User: The target is the high-affinity zinc uptake system ATP-binding protein ZnuC, from Actinomycetes.

Target sequence: MSIALRARNLSVTYGPVQALDGVDIDVHYGRIHALIGTNGSGKSTLFKTLMGQLEPNSGRVDLTDHSPGSVAYVPQTEAVDWNFPIRVKDVVACGRRAGRWGRWWGGLGSKDTAIVEEALERTGLTPYRNRQIGRLSGGQKKRTFVARGLAQQTRVLLLDEPFAGVDATSQRHMTDLLRSISAEGTAVLVSTHDLARLSELADEVTLLNRSVIAHGSVDDVLQPDKLLAAFGDGAA

Starting nanobody, numbered sequentially along the chain: QLQLVESGGGLVQAGGSLRLSCTASGSVSAMGWFRQGPGKEREFVAVIGWRSGNTYYVDSVKGRFTISRDNAKNTLYLQMNSLKSEDTAVYYCAALSREPPPEVYWGKGTRVTVSS

Computed backbone of the complex, before any changes:
């Protein structure tokens, strides 16, 4: 088993509210793991904890590759200030600058530039490299952050609702892109609301409602008893 | 044994509306709607937590369908607006019983036909 990221017994409490209750999750190299659940199910808390931005009350997160930049995050587009006048290529180039001591004066080397250009090409963003990111379609905006992750040469890619609010063509483009990234060995964890797309997208699924309600293949998790249980009284 | 009694199906023109109802004979922890179109597998439509009121919908019906419940009448509803021919199906009510062990119970289904 080639595990990229392992979480065990994660529990997170915000005062009286328990956001996560004993969550176990494994994210494997070369696979796409889908995370499904309602608002308030703990998905955002789980992503923050997996990224190390939030300290769990109990449990732990273990990364196989601890190097700087081994984990990349693609946020919900609503969390980004789209009015900031930054070009697509500059957002993607941020993947090369993080954690680099010799770059406080701003320049990128020729190797870094080649990596950025390859990331733009893989995401279909080369024609838009000089466009301000706020002028992109919703799908193009999301793919810009995937390109930043590719430029980072990440081992683990975390995506928060990458399919929300985009047209069917852009959703297929994202699906194909994520399958390509995972086929090269990257570990992918993606949250989504789209149950119909899960069998095309995901190798395994976790249904979350503060705890893990179900985990397994798409067919196992989408059984009616599992779906109803995610909304029933016994969801812990 | 929990019994589910559905009503409200029928024939409606595209763009029209229907309201489905499902009354449960016993205590439930969640209820939902599934549908099966001609020659297709049964698919999820919407679910509601009985105590919490939290809802979830398949993307194809978001903004058009509204699931709701009336706890006093022990009744589930599905308000279907802006109906499309693709919505033609037998609609099944499903419920998760509250009494241990929790089990899923199904109604007999109610047919919805959307004509052009």
């Amino acid at each position: 088993m080639s595990i990229a990221l392992r979480a065990r017994n994660l529990s997170v409490t915000y005062g009286p509210v328990q956001a996560l209750d004993g969550v176990d999750i494994d994210v494997h190299y070369g696979r796409i793991h889908a995370l499904i659940g309602t608002n308030g199910s703990g998905k955002s808390t789980l992503f923050k904890t997996l990224m190390g931005q939030l300290e769990p009350n109990s449990g732990r997160v273990d990364l196989t590759d601890h190097s700087p930049g081994s984990v990349a995050y693609v946020p919900q587009t609503e969390a980004v200030d789209w009015n900031f006048p930054i070009r697509v290529k500059d957002v993607v180039a941020c993947g090369r600058r993080a954690g680099r001591w010799g770059r406080w004066w701003g320049g990128l080397g020729s190797k870094d530039t080649a990596i950025v250009e390859e990331a733009l090409e893989r995401t279909g963003l080369t024609p838009y490299r000089n466009r301000q990111i706020g002028r992109l379609s919703g799908g193009q905006k999301k793919r810009t952050f995937v390109a930043r992750g590719l430029a980072q040469q990440t081992r683990v890619l975390l995506l928060d609702e990458p399919f929300a609010g985009v047209d069917a063509t852009s959703q297929r483009h994202m699906t194909d892109l994520l399958r390509s990234i995972s086929a090269e060995g990257t570990a992918v964890l993606v949250s989504t609301h789209d149950l119909a797309r899960l069998s095309e997208l995901a190798d395994e699924v976790t249904l979350l409602n503060r705890s893990v309600i179900a985990h397994g293949s798409v067919d196992d998790v989408l059984q009616p008893d599992k779906l109803l249980a995610a909304f029933g009284d016994g969801a812990a | 044994q929990l019994q589910l009694v559905e009503s409200g199906g029928g024939l409606v023109q595209a763009g029209g509306s229907l309201r489905l109802s499902c009354t449960a004979s016993g205590s439930v922890s969640a209820m939902g709607w599934f549908r099966q179109g001609p020659g297709k597998e049964r698919e999820f439509v919407a679910v509601i937590g009985w105590r919490s009121g939290n809802t979830y919908y398949v993307d194809s019906v978001k903004g058009r369908f509204t699931i709701s419940r009336d706890n006093a009448k022990n009744t589930l509803y599905l308000q279907m607006n802006s109906l499309k021919s693709e919505d033609t199906a037998v609609y099944y009510c499903a419920a998760l019983s509250r009494e241990p062990p929790p089990e899923v119970y199904w109604g007999k289904g109610t047919r919805v036909t959307v004509s052009s």

Model: All structures and binding changes here come from a model's predictions for each variant, not from measurements.

User: What does G49Y/T55N do to the nanobody in the first round?

Model: Predicted binding is far weaker. Binder G49 and T55 both graze target F231, and T55 also brushes target T38. The model cannot place the variant reliably. Tyrosine may be too bulky at 49, but the two substitutions are not tested separately.

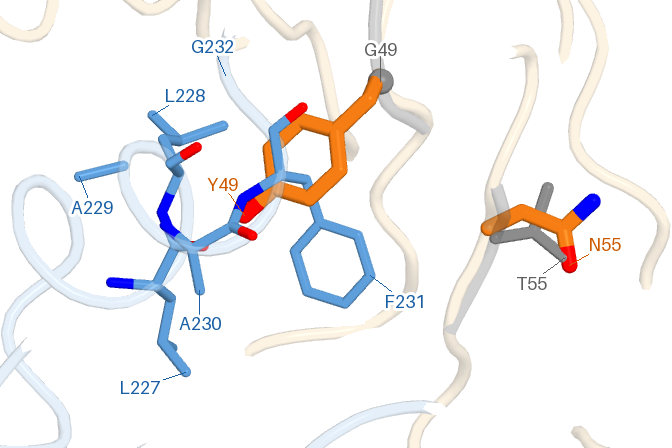
G49Y/T55N on the earlier pose near target F231, with old side chains gray, new ones orange and target residues blue. Here and below, any dashes link polar atoms that lie close in one sampled model; the description keeps to bonds found in a majority of the models.

User: What about A30I/R51K/N54M on the starting design?

Model: This variant is predicted to bind much worse. Originally, binder A30 rests against target L228 and F231, R51 forms a salt bridge with target D233, and N54 skims target F231. No dependable arrangement emerges afterward. Branched isoleucine could crowd a spot that fits alanine, though any of the three may contribute.

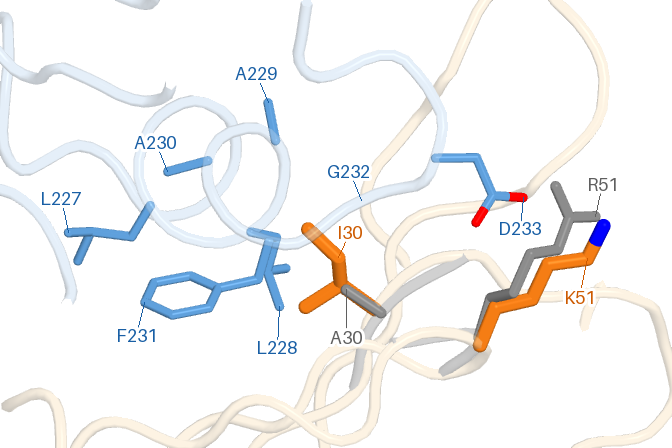
A30I/R51K overlaid on the earlier pose near target L228, F231 and D233.

User: And V47Y/I48P/Y56A?

Model: By the model, it is far less likely to bind, so the starting design stays. Binder V47 contacts target F231, while Y56 lies against target H193, L195 and F231 and hydrogen-bonds to the H193 backbone. The variant's placement is uncertain. Binder I48 has no consistent target contact, but proline there could distort the strand.

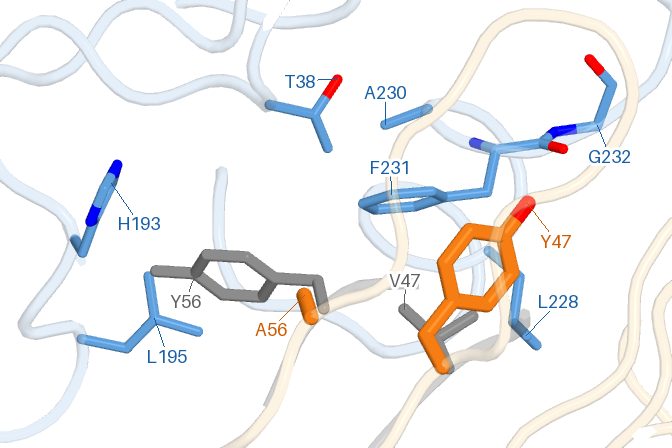
V47Y/Y56A overlaid on the earlier pose near target H193, L195 and F231.

User: How does R51D/P102R fare?

Model: Predicted binding is about the same, and the pair is not kept. Binder D51 still touches target D233, but like charges replace the salt bridge. Binder R102 grazes target D233 and G234, where proline made no lasting contact. Either the bridge matters little or the substitutions offset each other.

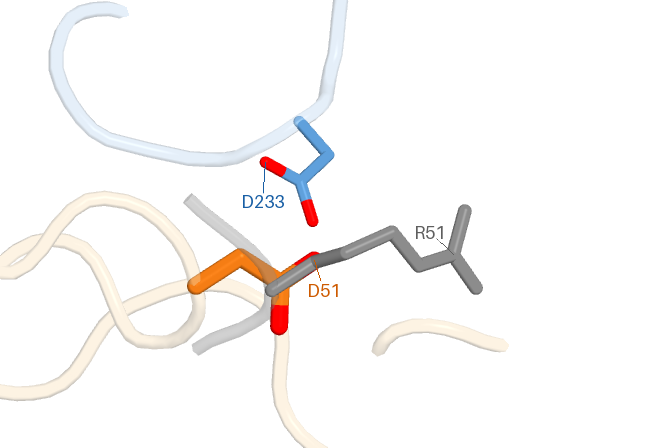
R51D beside target D233.

User: What happens with V47I/Y56G/R98N?

Model: Predicted binding is stronger, making this the best design so far. Binder I47 reaches target L227 and L228 as well as F231, plausibly filling this hydrophobic patch better than valine. Binder G56 gives up tyrosine's hydrogen bond and most of its packing, and N98 loses the salt bridge to target D233. Elsewhere, binder D59 no longer sits near the like-charged target D194, and binder L96 leaves target A229. No single substitution can take the credit.

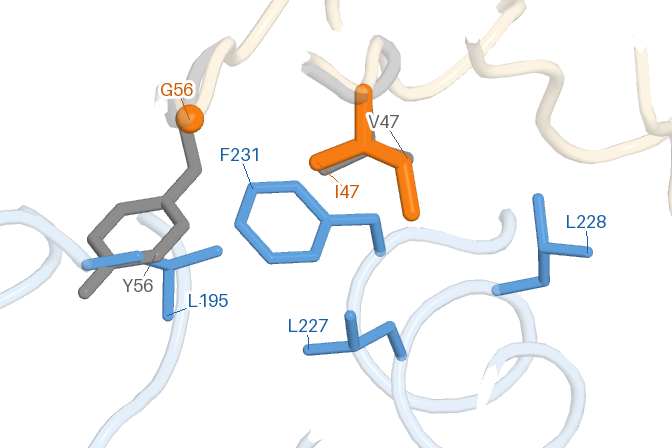
V47I/Y56G near target L195, L227, L228 and F231, with the old binder overlaid on the new pose.

User: What does adding N54Q/P102R to that design do?

Model: It is predicted to bind better, and both substitutions carry forward. Binder N54 touches and hydrogen-bonds to target T38; the longer Q54 lies against target T38 and N39 and bonds to the N39 backbone. That reach may suit this polar loop, although binder R102, now brushing target A235, could also help.

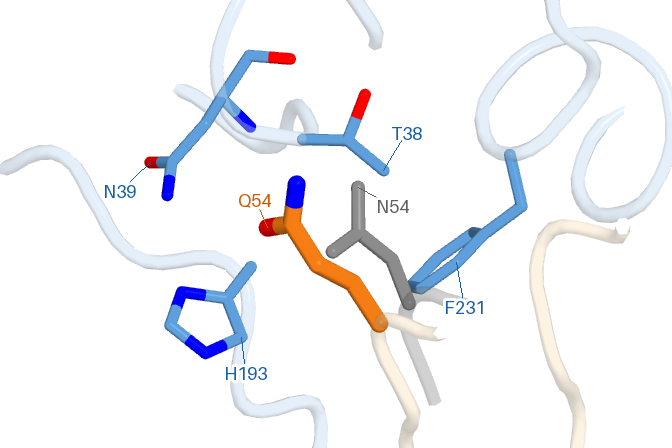
N54Q beside target T38 and N39.

User: And Q54D/E103R?

Model: Predicted binding hardly changes, so neither is adopted. Binder D54 keeps the contact with target T38 and the bond to the target N39 backbone, but loses the packing against N39. Binder position 103 makes no regular target contact with either side chain, and binder D59 comes near the like-charged target E200.

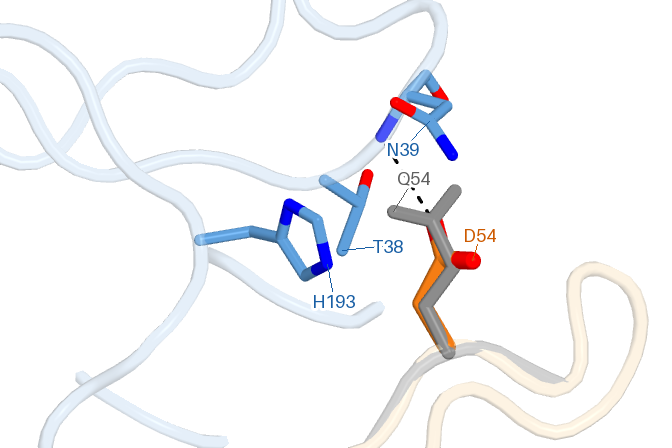
Q54D beside target T38, N39 and H193.

User: What does N98F do alone?

Model: It is about as likely to bind, by the model, and N98 stays. Binder F98 presses against target D233, which asparagine only skims. An aromatic ring probably gains little from a charged carboxylate.

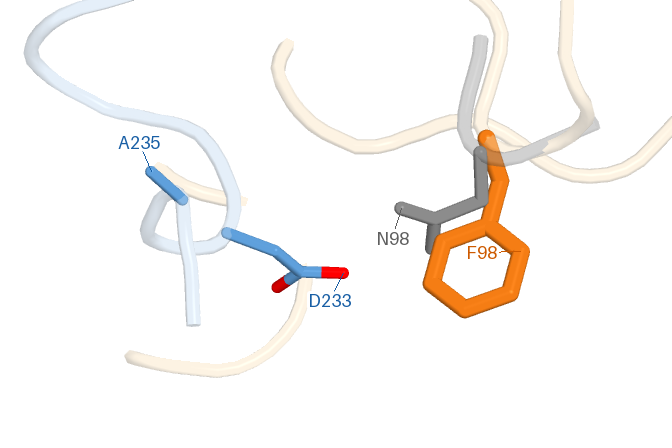
N98F near target D233 and A235.

User: How about Q54L/G56I?

Model: Predicted binding becomes much weaker. Binder L54 still touches target T38 but loses target N39, as its side chain cannot hydrogen-bond. Binder I56 sits more fully against target L195 and F231 than glycine does. The lost bond or reduced backbone flexibility may outweigh that packing.

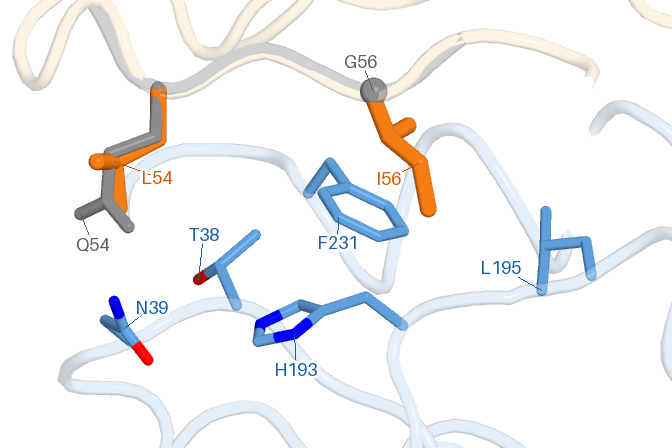
Q54L/G56I near target T38, N39, L195 and F231, with the old binder overlaid on the new pose.

User: What comes of G49A?

Model: The nanobody is more likely to bind, by the model, and this becomes the best design so far. Alanine's methyl settles against target F231, which glycine only grazes. Binder S29, W50 and R51 also gain backbone hydrogen bonds to target D233. The methyl probably fills a small gap and may steady the neighboring loop.

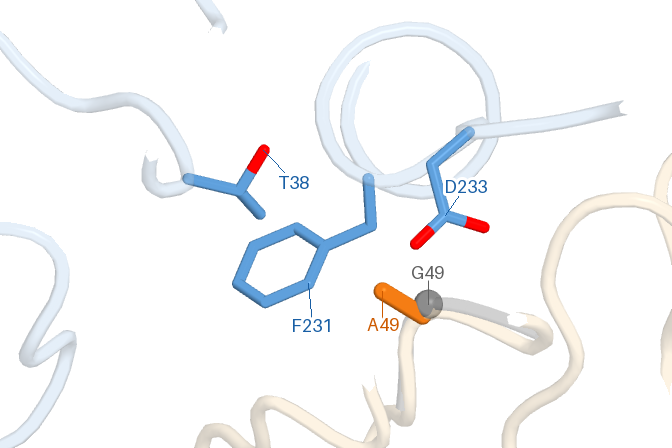
G49A with target T38, F231 and D233.

User: What does the round with A30H/I47H/I48S show?

Model: It is predicted to bind far worse. Binder A30 and I47 both meet target L228 and F231, I47 also reaches target L227, and I48 lightly touches F231. The model finds no convincing placement for the variant. More polar side chains likely suit this hydrophobic patch poorly.

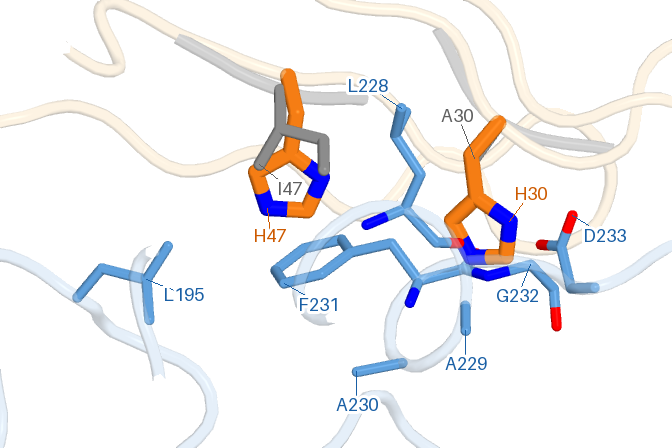
A30H/I47H overlaid on the earlier pose near target L228 and F231.

User: And G32F/I48V/L96I?

Model: Predicted binding is far weaker, and the nanobody sits differently. Binder G32 grazes target L228, whereas F32 meets target L195, L227 and F231. Binder position 96 shifts from target L228 to L222 and L227, and position 48 loses its light touch on target F231. The new ring may push the binder out of its earlier fit, but its effect is not isolated.

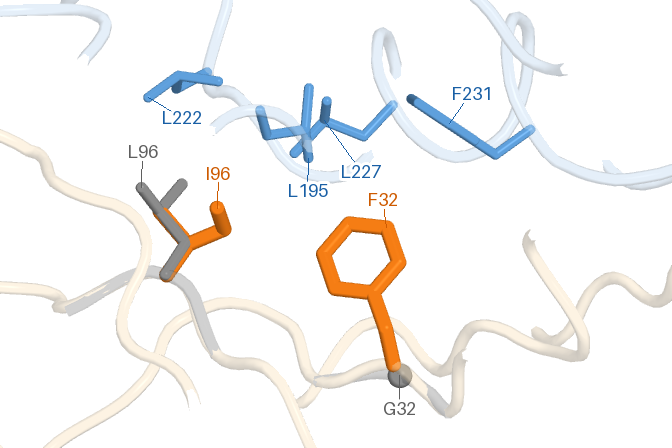
G32F/L96I near target L195, L222, L227 and F231, with the old binder overlaid on the new pose.

User: What about A49L/N98F?

Model: By the model, this is much less likely to bind. Binder A49 contacts target F231 and binder N98 contacts target G234, while the variant has no trustworthy pose. N98F is roughly neutral in an earlier design, so leucine's bulk at 49 is the likelier cause.

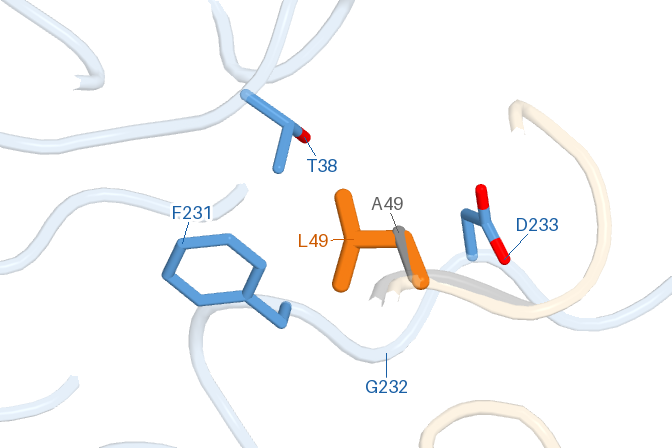
A49L overlaid on the earlier pose near target T38 and F231.

User: How does A30R/I48F/A49V do?

Model: It is predicted to bind much worse. Both binder alanines lie against target F231, with A30 also on target L228 and I48 just brushing F231. All three side chains grow, which suggests crowding, though the new contacts cannot be reliably modelled.

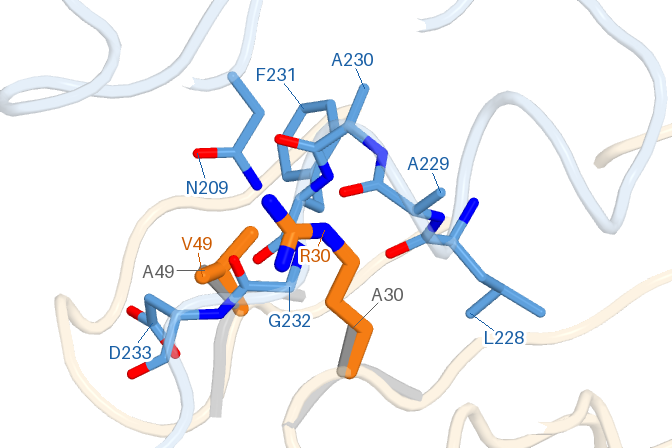
A30R/A49V overlaid on the earlier pose near target L228 and F231.

User: And A49K?

Model: This substitution alone makes predicted binding far weaker. Binder A49 fits against target F231, but with lysine the model settles on no clear arrangement. A long, charged side chain probably cannot fit that small nonpolar space, consistent with the variants carrying tyrosine, leucine or valine there.

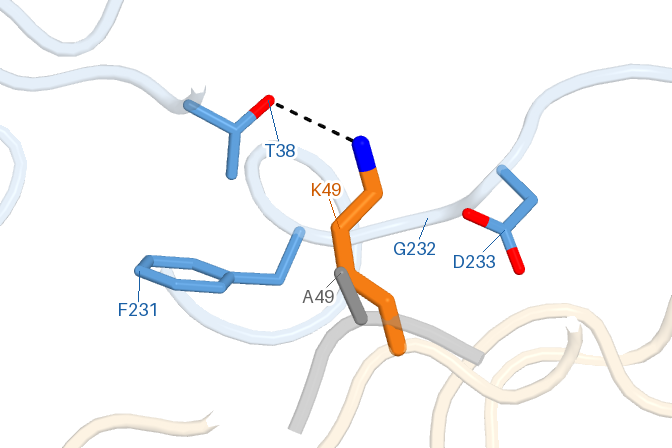
A49K near target T38, F231, G232 and D233.

User: Which design is best overall?

Model: The one carrying V47I/G49A/N54Q/Y56G/R98N/P102R. It is predicted to bind far better than the start, with a confidently modelled interface.

Its sequence: QLQLVESGGGLVQAGGSLRLSCTASGSVSAMGWFRQGPGKEREFVAIIAWRSGQTGYVDSVKGRFTISRDNAKNTLYLQMNSLKSEDTAVYYCAALSNEPPREVYWGKGTRVTVSS

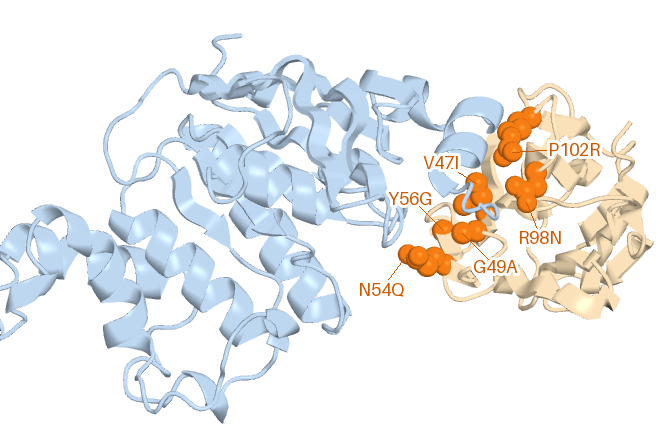
The whole final complex, with the target pale blue, the binder pale orange and side chains that differ from the start as orange spheres.

User: What does this target want from a binder?

Model: The predictions favor a close hydrophobic fit around target L227, L228 and F231, supplied by binder A30, I47, A49 and L96. Alanine at 49 has the clearest support, while isoleucine at 47 arrives with other substitutions. Binder F34, F44, V104 and W106 extend the contact across target L195 and the P224 to L228 helix, but are never varied.

Around this patch, the favored design makes hydrogen bonds. Binder Q54 bonds to the target N39 backbone, and aspartate appears tolerable there too. Binder S29, W50, R51 and S52 hold target D233, largely through their backbones, and binder K62 forms a salt bridge with target D194. Salt bridges to target D233 seem dispensable.

The predictions argue against anything larger than alanine at binder position 49. Less certainly, since these substitutions come in groups, they disfavor bulk at 30 or 32, histidine or tyrosine at 47, replacing I48, and pairing a nonpolar 54 with isoleucine in place of G56.